# Fitting a minibinder to an Alkalimonas adhesin

How does a binder grip a surface rich in glycine and valine? Glycine offers only backbone, and valine only a short, greasy branch. At this site on an adhesin from *Alkalimonas*, they are accompanied by charged residues that need either water or a polar partner. A binder has to accommodate both kinds of chemistry.

The target sequence, which may be one domain of the protein: MKRLLFITLLLTFSVTHTALADEKQLELDIDASALTLLALEVGVGQIQIDTANTDRIQLKVTVRGEKRWWFFSHKVGDVELKQQWRDDRLHLSIPKDNTKQHWQLTLPAELAVKVELGVGQFYANRIHSSYDVDVGVGQISSSLNAEQFQRIELSAGVGNVNLHNAPSSFKSERHLVGGSLEWSGPGSTVFKANVGVGDISLTHKD

The starting design, a helical minibinder of 69 residues: MSAKELLLFLVREHAERRSPEDAREVFRFAREYLRRRIERDPENAEEYEEMLRALDELEGEVEEERRRR

Predicted starting complex, target first:
């Protein structure tokens, strides 16, 4: 009896070791021509968005399990992309404990986006539509043509917010250990970004 | 870099640049935010709780380093 228990414990630790290499890739390629809003919910990881002249959402996600000491491995073989369709809105998530997720998207340039990311980095370049980005801990780094925007709002609870190469003056305030930034322009879209702890770097490009 | 490592890097960077009083506010805000994350994303609660424990250790380290100076 003790020998069988000892062998079982050793196999448990061995499985935990191999689980560090466990990962799964998920892909989605769908028609977004009827969508007005894409909502993303990610616990821990990275989100990278590219825009294109397309009617499709193309997504690749690499999901990796996080090691938790000598527990049985955090396997990711059964993770699934959860799609919640509601009228002209789509919500995407991968509801799995103890995972790190790297989301790579190519989106229609005019599709509005809402993002909730717990911990990690958000990247999106050449934004042409309204974005509402909330990162708990981490960084937001994006580029856009500010002249296409009615309003840019950046906020950090702790940390810095910046709008680089702005085409006109903006309002910037320090809030104890954080900061905020507001810019108003001639366009029709809104860029809003909030980080709890970390930094926001937004760059204006013609 | 792990989520915990990213948190600790960012909090340390911002806490070390500030007075002792403001550094305490950095830690207070980070803890408060992580507690809100647990409520909004309970599927990752264990990860956020590990981060909260790591913040306790980091605050002790930062305070000890200040006393040496």
């Amino acid at each position: 009896m003790k020998r069988l228990l000892f062998i079982t414990l050793l196999l448990t630790f061995s499985v935990t070791h191999t689980a560090l290499a466990d990962e799964k890739q998920l892909e989605l390629d769908i028609d977004a021509s009827a969508l007005t809003l894409l909502a993303l919910e990610v616990g821990v990881g990275q989100i990278q968005i590219d825009t294109a002249n397309t009617d499709r959402i193309q997504l690749k996600v690499t999901v990796r399990g996080e090691k938790r000491w000598w527990f049985f491995s955090h396997k990711v073989g059964d993770v699934e992309l959860k799609q919640q369709w509601r009228d002209d809105r789509l919500h995407l998530s991968i509801p799995k404990d103890n995972t790190k997720q790297h989301w790579q998207l190519t989106l229609p340039a005019e599709l509005a986006v809402k993002v909730e990311l717990g911990v990690g980095q958000f990247y999106a370049n050449r934004i042409h539509s309204s974005y509402d980005v909330d990162v708990g801990v981490g960084q937001i780094s994006s580029s856009l043509n500010a002249e296409q925007f009615q309003r840019i709002e950046l906020s950090a609870g702790v940390g810095n917010v910046n709008l680089h190469n702005a085409p006109s003056s903006f309002k910037s305030e320090r809030h104890l250990v954080g900061g905020s930034l507001e810019w108003s322009g001639p366009g029709s879209t809104v860029f809003k970004a909030n980080v709890g702890v970390g930094d926001i770097s937004l760059t204006h490009k013609d | 870099m792990s989520a915990k490592e990213l948190l600790l890097f960012l909090v340390r960077e911002h806490a070390e640049r500030r007075s002792p009083e403001d550094a305490r506010e950095v830690f207070r805000f980070a803890r408060e935010y992580l507690r809100r994350r647990i409520e909004r994303d309970p599927e990752n609660a264990e990860e956020y709780e590990e981060m909260l424990r790591a913040l306790d250790e980091l605050e002790g380290e930062v305070e000890e380093e200040r006393r040496r100076r």

Each step applies edits chosen by a script to the working design, meaning the best one so far. All structures and binding outcomes here are computational estimates, and none has been measured.

## 1. What do L7H, L10P and E47R do?

On the binder's first helix, L7 rests against target V137 and L10 against target G138. E47, on the third helix, only grazes target V44. Editing all three is computed to be unfavorable, so the starting design stays.

The variant has no reliable placement on the target. Proline may disrupt the helix, and histidine may be too polar for a valine contact, but their effects cannot be separated.

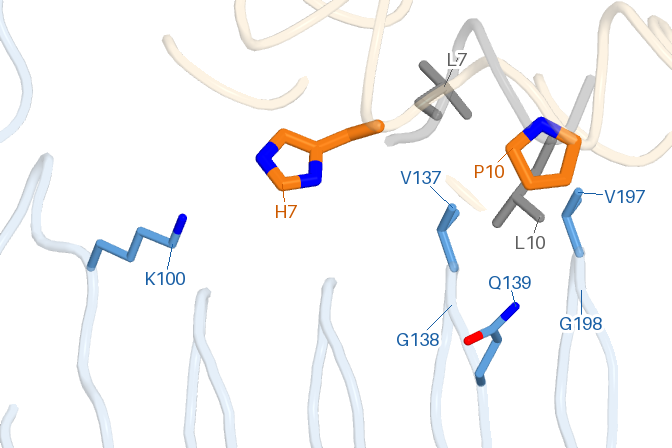
L10P and L7H laid onto the earlier pose near target V137, G138 and V197, with old side chains gray, new ones orange and target residues blue. Only one of the repeated predictions is pictured each time, with dashes for its possible hydrogen bonds; a bond that most other predictions lack is treated as absent in the text.

## 2. How do F29L, Y33N and E47K fare?

Both aromatic residues sit on the binder's second helix: F29 covers target G157, V158 and G196, and Y33 meets G136 and G196. Binder E47 brushes target V44. The predicted effect is positive, and all three edits enter the working design.

The binder shifts. L29 keeps target V158, N33 keeps target G136, and K47 forms a salt bridge with target E66. Binder D22 also reaches target L176, while R40 pairs with target D134. The charge reversal or the smaller side chains could explain the gain, but no edit is isolated.

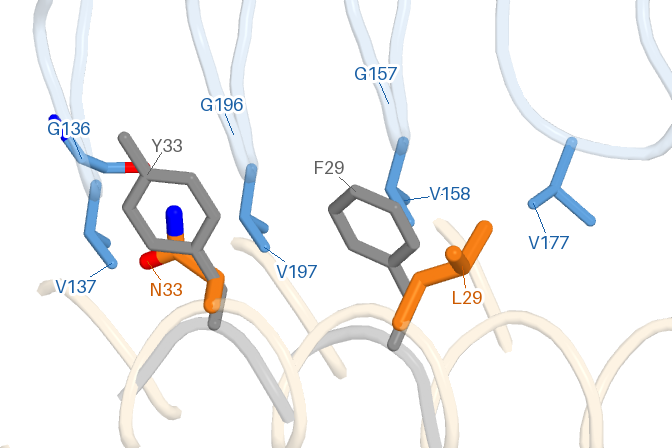
F29L and Y33N beside target G136, G157, V158 and G196.

## 3. What happens with R37M?

R37, on the binder's second helix, forms salt bridges with target E116 and D134 and leans on G118. Replacing it with methionine is computed to be strongly favorable, and the edit is kept.

M37 lies across target G118, G136 and V137. Binder E43 gains contact with target P95, while L10 and N33 lose their packing against target G138 and G136, respectively. A flexible, nonpolar chain probably suits this patch better than a charge that must shed water to approach it.

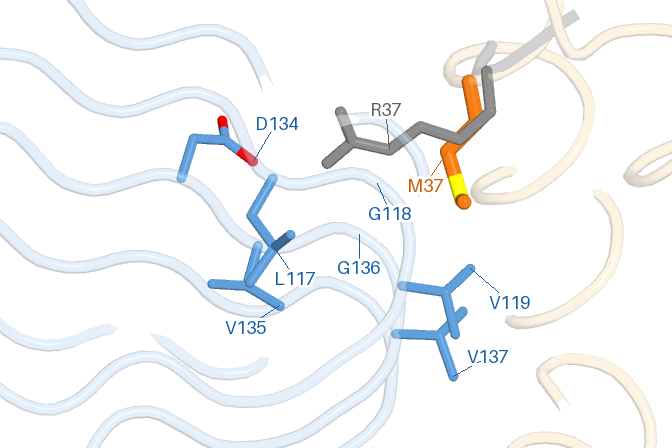
R37M among target G118, D134, G136 and V137.

## 4. What comes of A3S, L7M and H14T?

Along the binder's first helix, A3 touches target V119, L7 touches V137, and H14 meets V158 and G159. The predicted effect of these edits is strongly negative, and they are dropped.

No dependable pose emerges. Altering several contacts along one helix may unseat it, but this step cannot show which edit matters most.

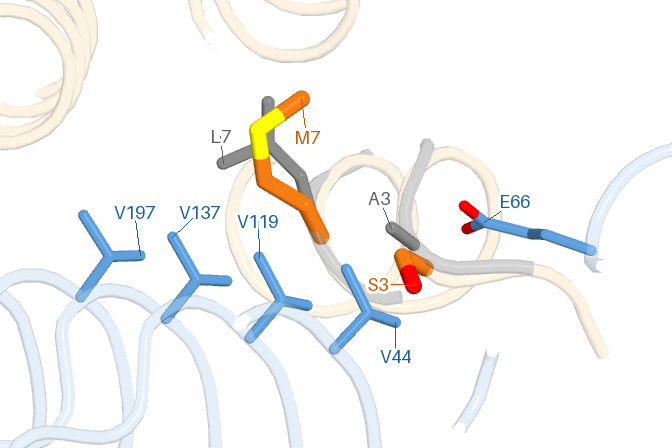
A3S and L7M laid onto the earlier pose near target E66, V119 and V137.

## 5. Where do L7M, V26A and N33K lead?

Binder L7 contacts target V137. On the second helix, V26 sits against target V158 and V177, while N33 hydrogen-bonds to the backbone of target G136 and touches G196 and V197. The combination is computed to be highly unfavorable, leaving the working design unchanged.

M7 and A26 keep their partners. K33 gains a salt bridge with target D134 and lies against G136 and G196, but the backbone hydrogen bond is gone. That loss may contribute, although either of the other edits could too.

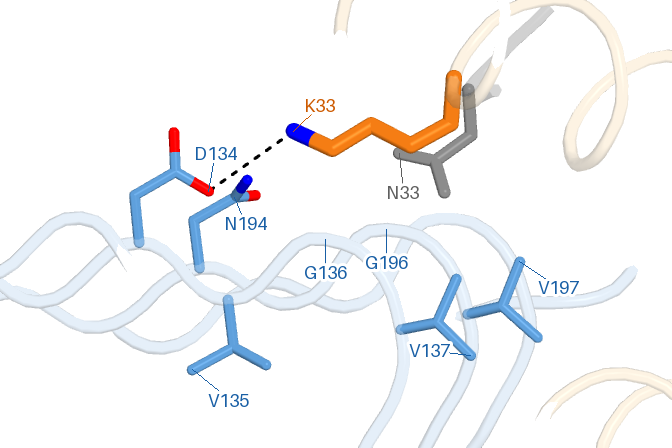
N33K near target D134, G136 and G196.

## 6. What does R40K do?

R40, on the binder's second helix, forms a salt bridge with target D134. With lysine in its place, the predicted effect is about neutral, so arginine stays.

K40 pairs with target E116 as well as D134, and binder L10 regains target G138. The added contacts bring no clear benefit, perhaps because the positive charge already does most of the work.

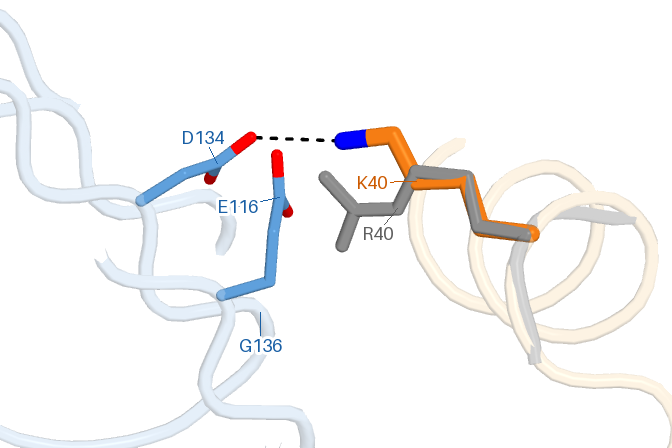
R40K beside target E116, D134 and G136.

## 7. What about L7M alone?

Here only binder L7, the first-helix leucine against target V137, changes. Methionine is computed to be unfavorable and is not adopted.

M7 still reaches that valine, but binder L10 loses target V197 and binder E43 loses target P95. Leucine's branched shape may seat the helix better than a more flexible chain. This edit could account for part of the setbacks in steps 4 and 5.

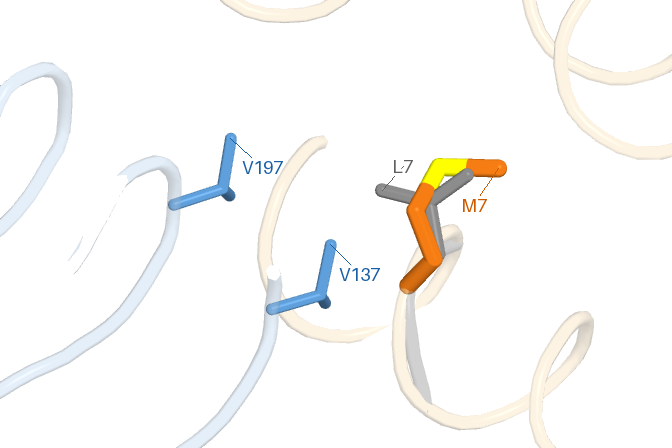
L7M next to target V137 and V197.

## 8. And A3S alone?

A3, near the start of the binder's first helix, nestles against target V119. Adding a hydroxyl with A3S has a negative predicted effect, and the working design keeps alanine.

S3 touches the same valine without gaining a hydrogen bond to the target. In this pose, the hydroxyl likely pays for sitting by a nonpolar surface with no partner.

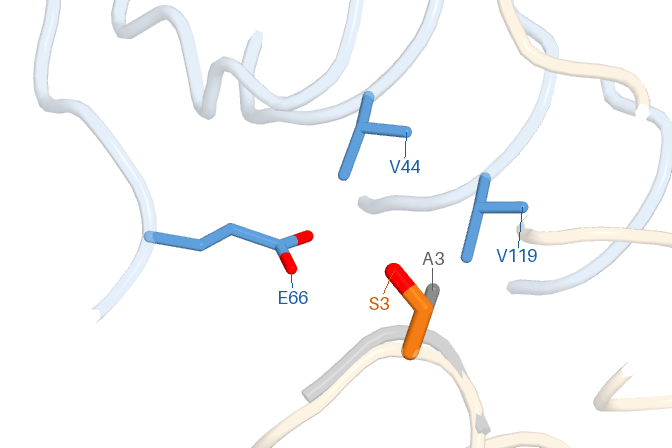
A3S near target V44, E66 and V119.

## 9. How do A3S, H14T and V26A act together?

Binder A3 touches target V119, H14 meets target V158 and G159, and V26 meets target V158 and V177. Together the edits are computed to be favorable, and all three are carried forward.

The pose shifts. S3 now rests on target V44 and hydrogen-bonds to E66 through both backbone and side chain. T14 and A26 each contact target V158 and V197. Binder L6 and L7 gain target V119, and L10 trades target V197 for V137, while binder R18 and E25 release target V177 and L176.

Smaller side chains at 14 and 26 may let the binder settle where serine finds a partner. Each of these edits appears in an earlier losing variant, so their value seems to depend on their company.

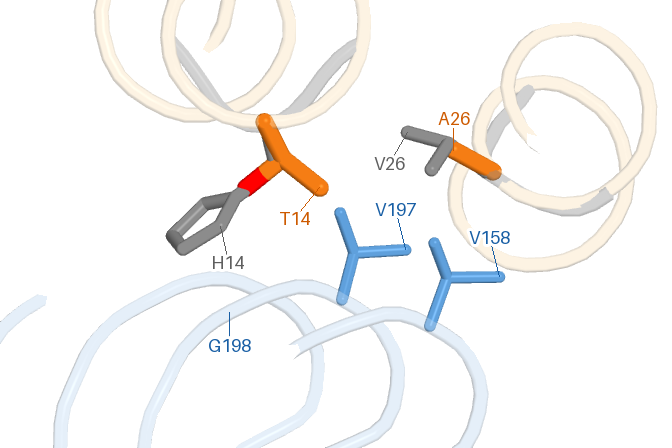
H14T and V26A near target V158, V197 and G198, with the old binder laid onto the new pose.

## 10. What follows from R18T, M37L and N44R?

In the binder's loops, R18 lies against target V158 and G159, and N44 hydrogen-bonds to the backbone of target D97. Binder M37 now covers target G43, G118 and V119. The predicted effect is sharply negative, so none of the edits is kept.

The variant cannot be placed with confidence. Threonine may lack arginine's reach, leucine may fit the glycines poorly, or arginine may disrupt the loop's hydrogen bond.

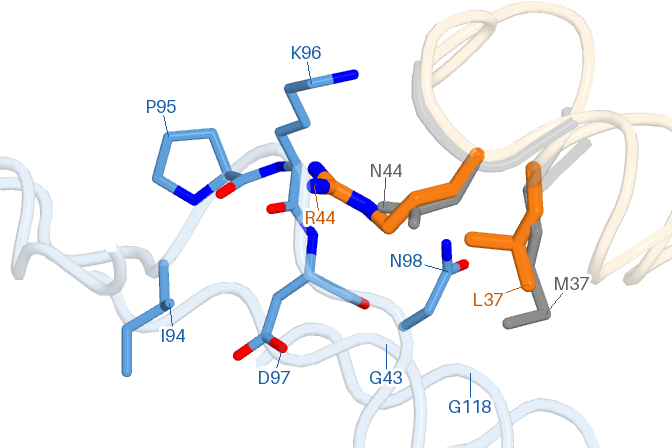
M37L and N44R laid onto the earlier pose near target G43, D97 and G118.

## 11. What do S2A, A30V and N44D change?

Binder S2, in the opening loop, skims target E66 and K100. A30, on the second helix, lightly touches target V137 and V197, and N44 bonds to target D97's backbone. This set is computed to be very unfavorable and is discarded.

With no trustworthy pose, the cause is uncertain. Valine could crowd the interface at position 30, and aspartate at 44 could repel target D97.

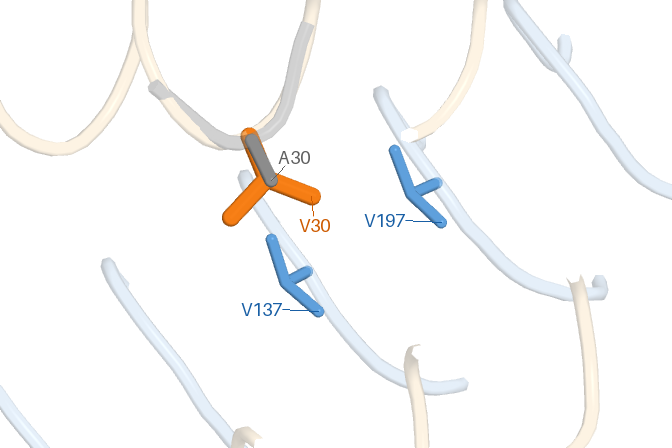
A30V laid onto the earlier pose beside target V137 and V197.

## 12. How about D22E, A30H and D41H?

These binder residues make only glancing contact: second-helix D22 with target V158, A30 with V137 and V197, and loop residue D41 with target K96. The edits have a large negative predicted effect, and the working design stands.

Again, the pose is unresolved. This step and the previous one both enlarge A30, suggesting that space there is tight, though neither tests it alone. Removing a negative charge near target K96 may also matter.

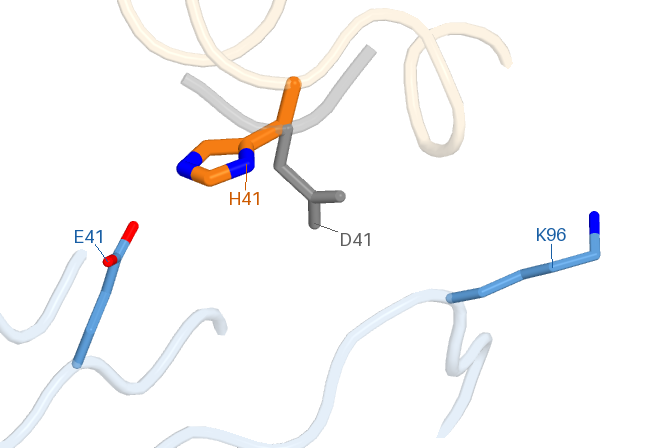
D41H laid onto the earlier pose near target E41 and K96.

## 13. What happens with R40N?

In the current pose, binder R40 forms its salt bridge with target E116. Asparagine is computed to be unfavorable here, so R40 remains.

The variant sits differently, with N40 only just reaching target N160. A short, neutral side chain cannot replace the salt bridge, which probably helps orient the binder.

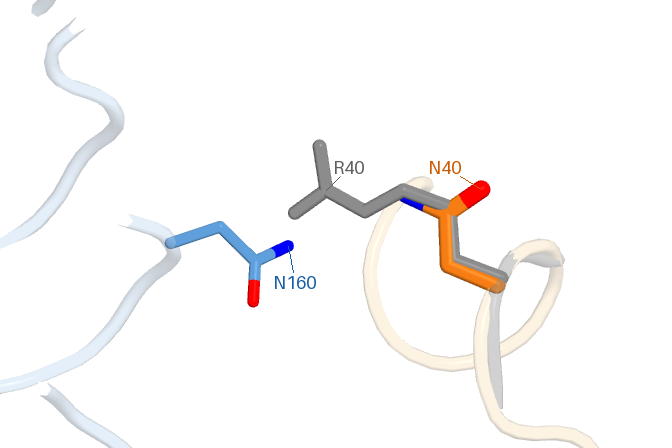
R40N near target N160, with the old binder laid onto the new pose.

## 14. What does R40K do in this setting?

Lysine is tried again, now that binder R40 pairs with target E116 instead of D134. The computed result is essentially unchanged, and the working design retains arginine.

K40 preserves the bridge to target E116. Alongside the asparagine result, this suggests that charge and reach matter more than the exact shape of the tip.

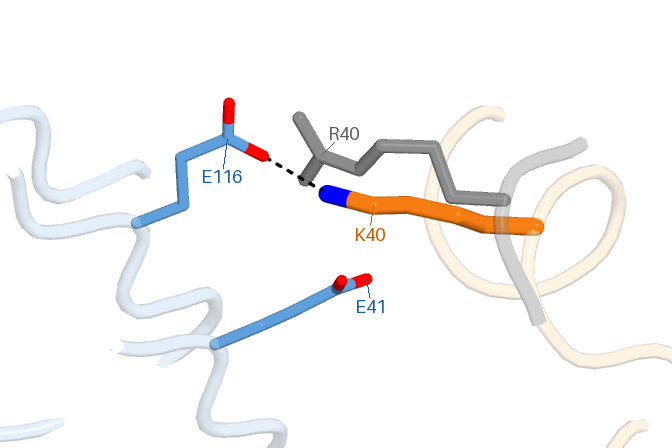
R40K beside target E41 and E116.

## 15. What is the effect of L34A?

L34, on the binder's second helix, has no consistent contact with the target. Trimming it to alanine is computed to be strongly unfavorable, and leucine stays.

A34 has no steady partner on the target either, and binder E43 loses its contact with target K96. The contacts hardly explain so large a change. Leucine may support the packing that holds the binder's helices in position.

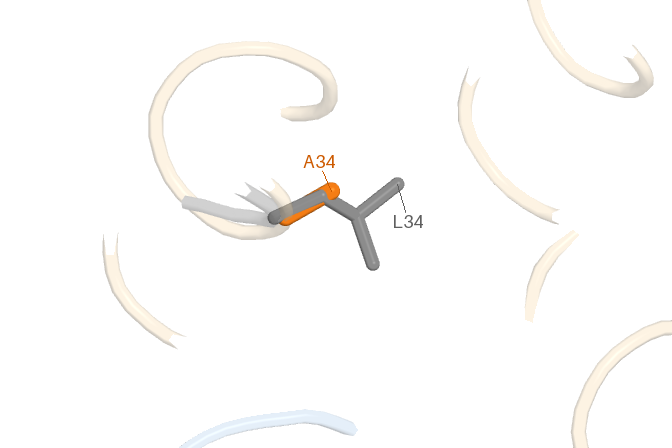
L34A with the old binder laid onto the new pose and no target residue close enough to be drawn.

## What this target wants from a binder

The best design comes from step 9 and carries A3S, H14T, V26A, F29L, Y33N, R37M and E47K. It is computed to be far more favorable than the start, with a confidently predicted interface.

Its sequence: MSSKELLLFLVRETAERRSPEDAREAFRLARENLRRMIERDPENAEKYEEMLRALDELEGEVEEERRRR

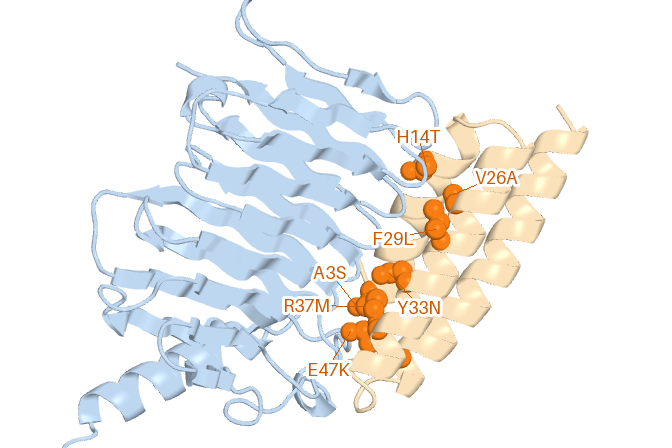
The whole final complex, with the target pale blue, the binder pale orange and side chains that differ from the start as orange spheres.

The predictions favor nonpolar side chains over the target's glycines and valines. Binder L6, L7 and L10 cover target V119, V137 and G138. M37, the clearest gain from a single edit, covers target G43, G118 and V119. Around target V158 and V197, the favored design uses the smaller T14, A26 and L29, although each arrives as part of a group.

Polar groups are favored where they have partners. Binder S3 bonds to target E66, while N33, N44 and K47 bond to the target backbone at G118, D97 and T99, respectively. Binder position 40 prefers a long, positive side chain near target E116, with arginine and lysine about equal.

The predictions argue against methionine at binder position 7, serine at 3 without a partner, asparagine at 40, and trimming L34. Less directly, since they appear only in combinations, proline in the first helix, lysine at 33 and extra bulk at 30 also look worth avoiding.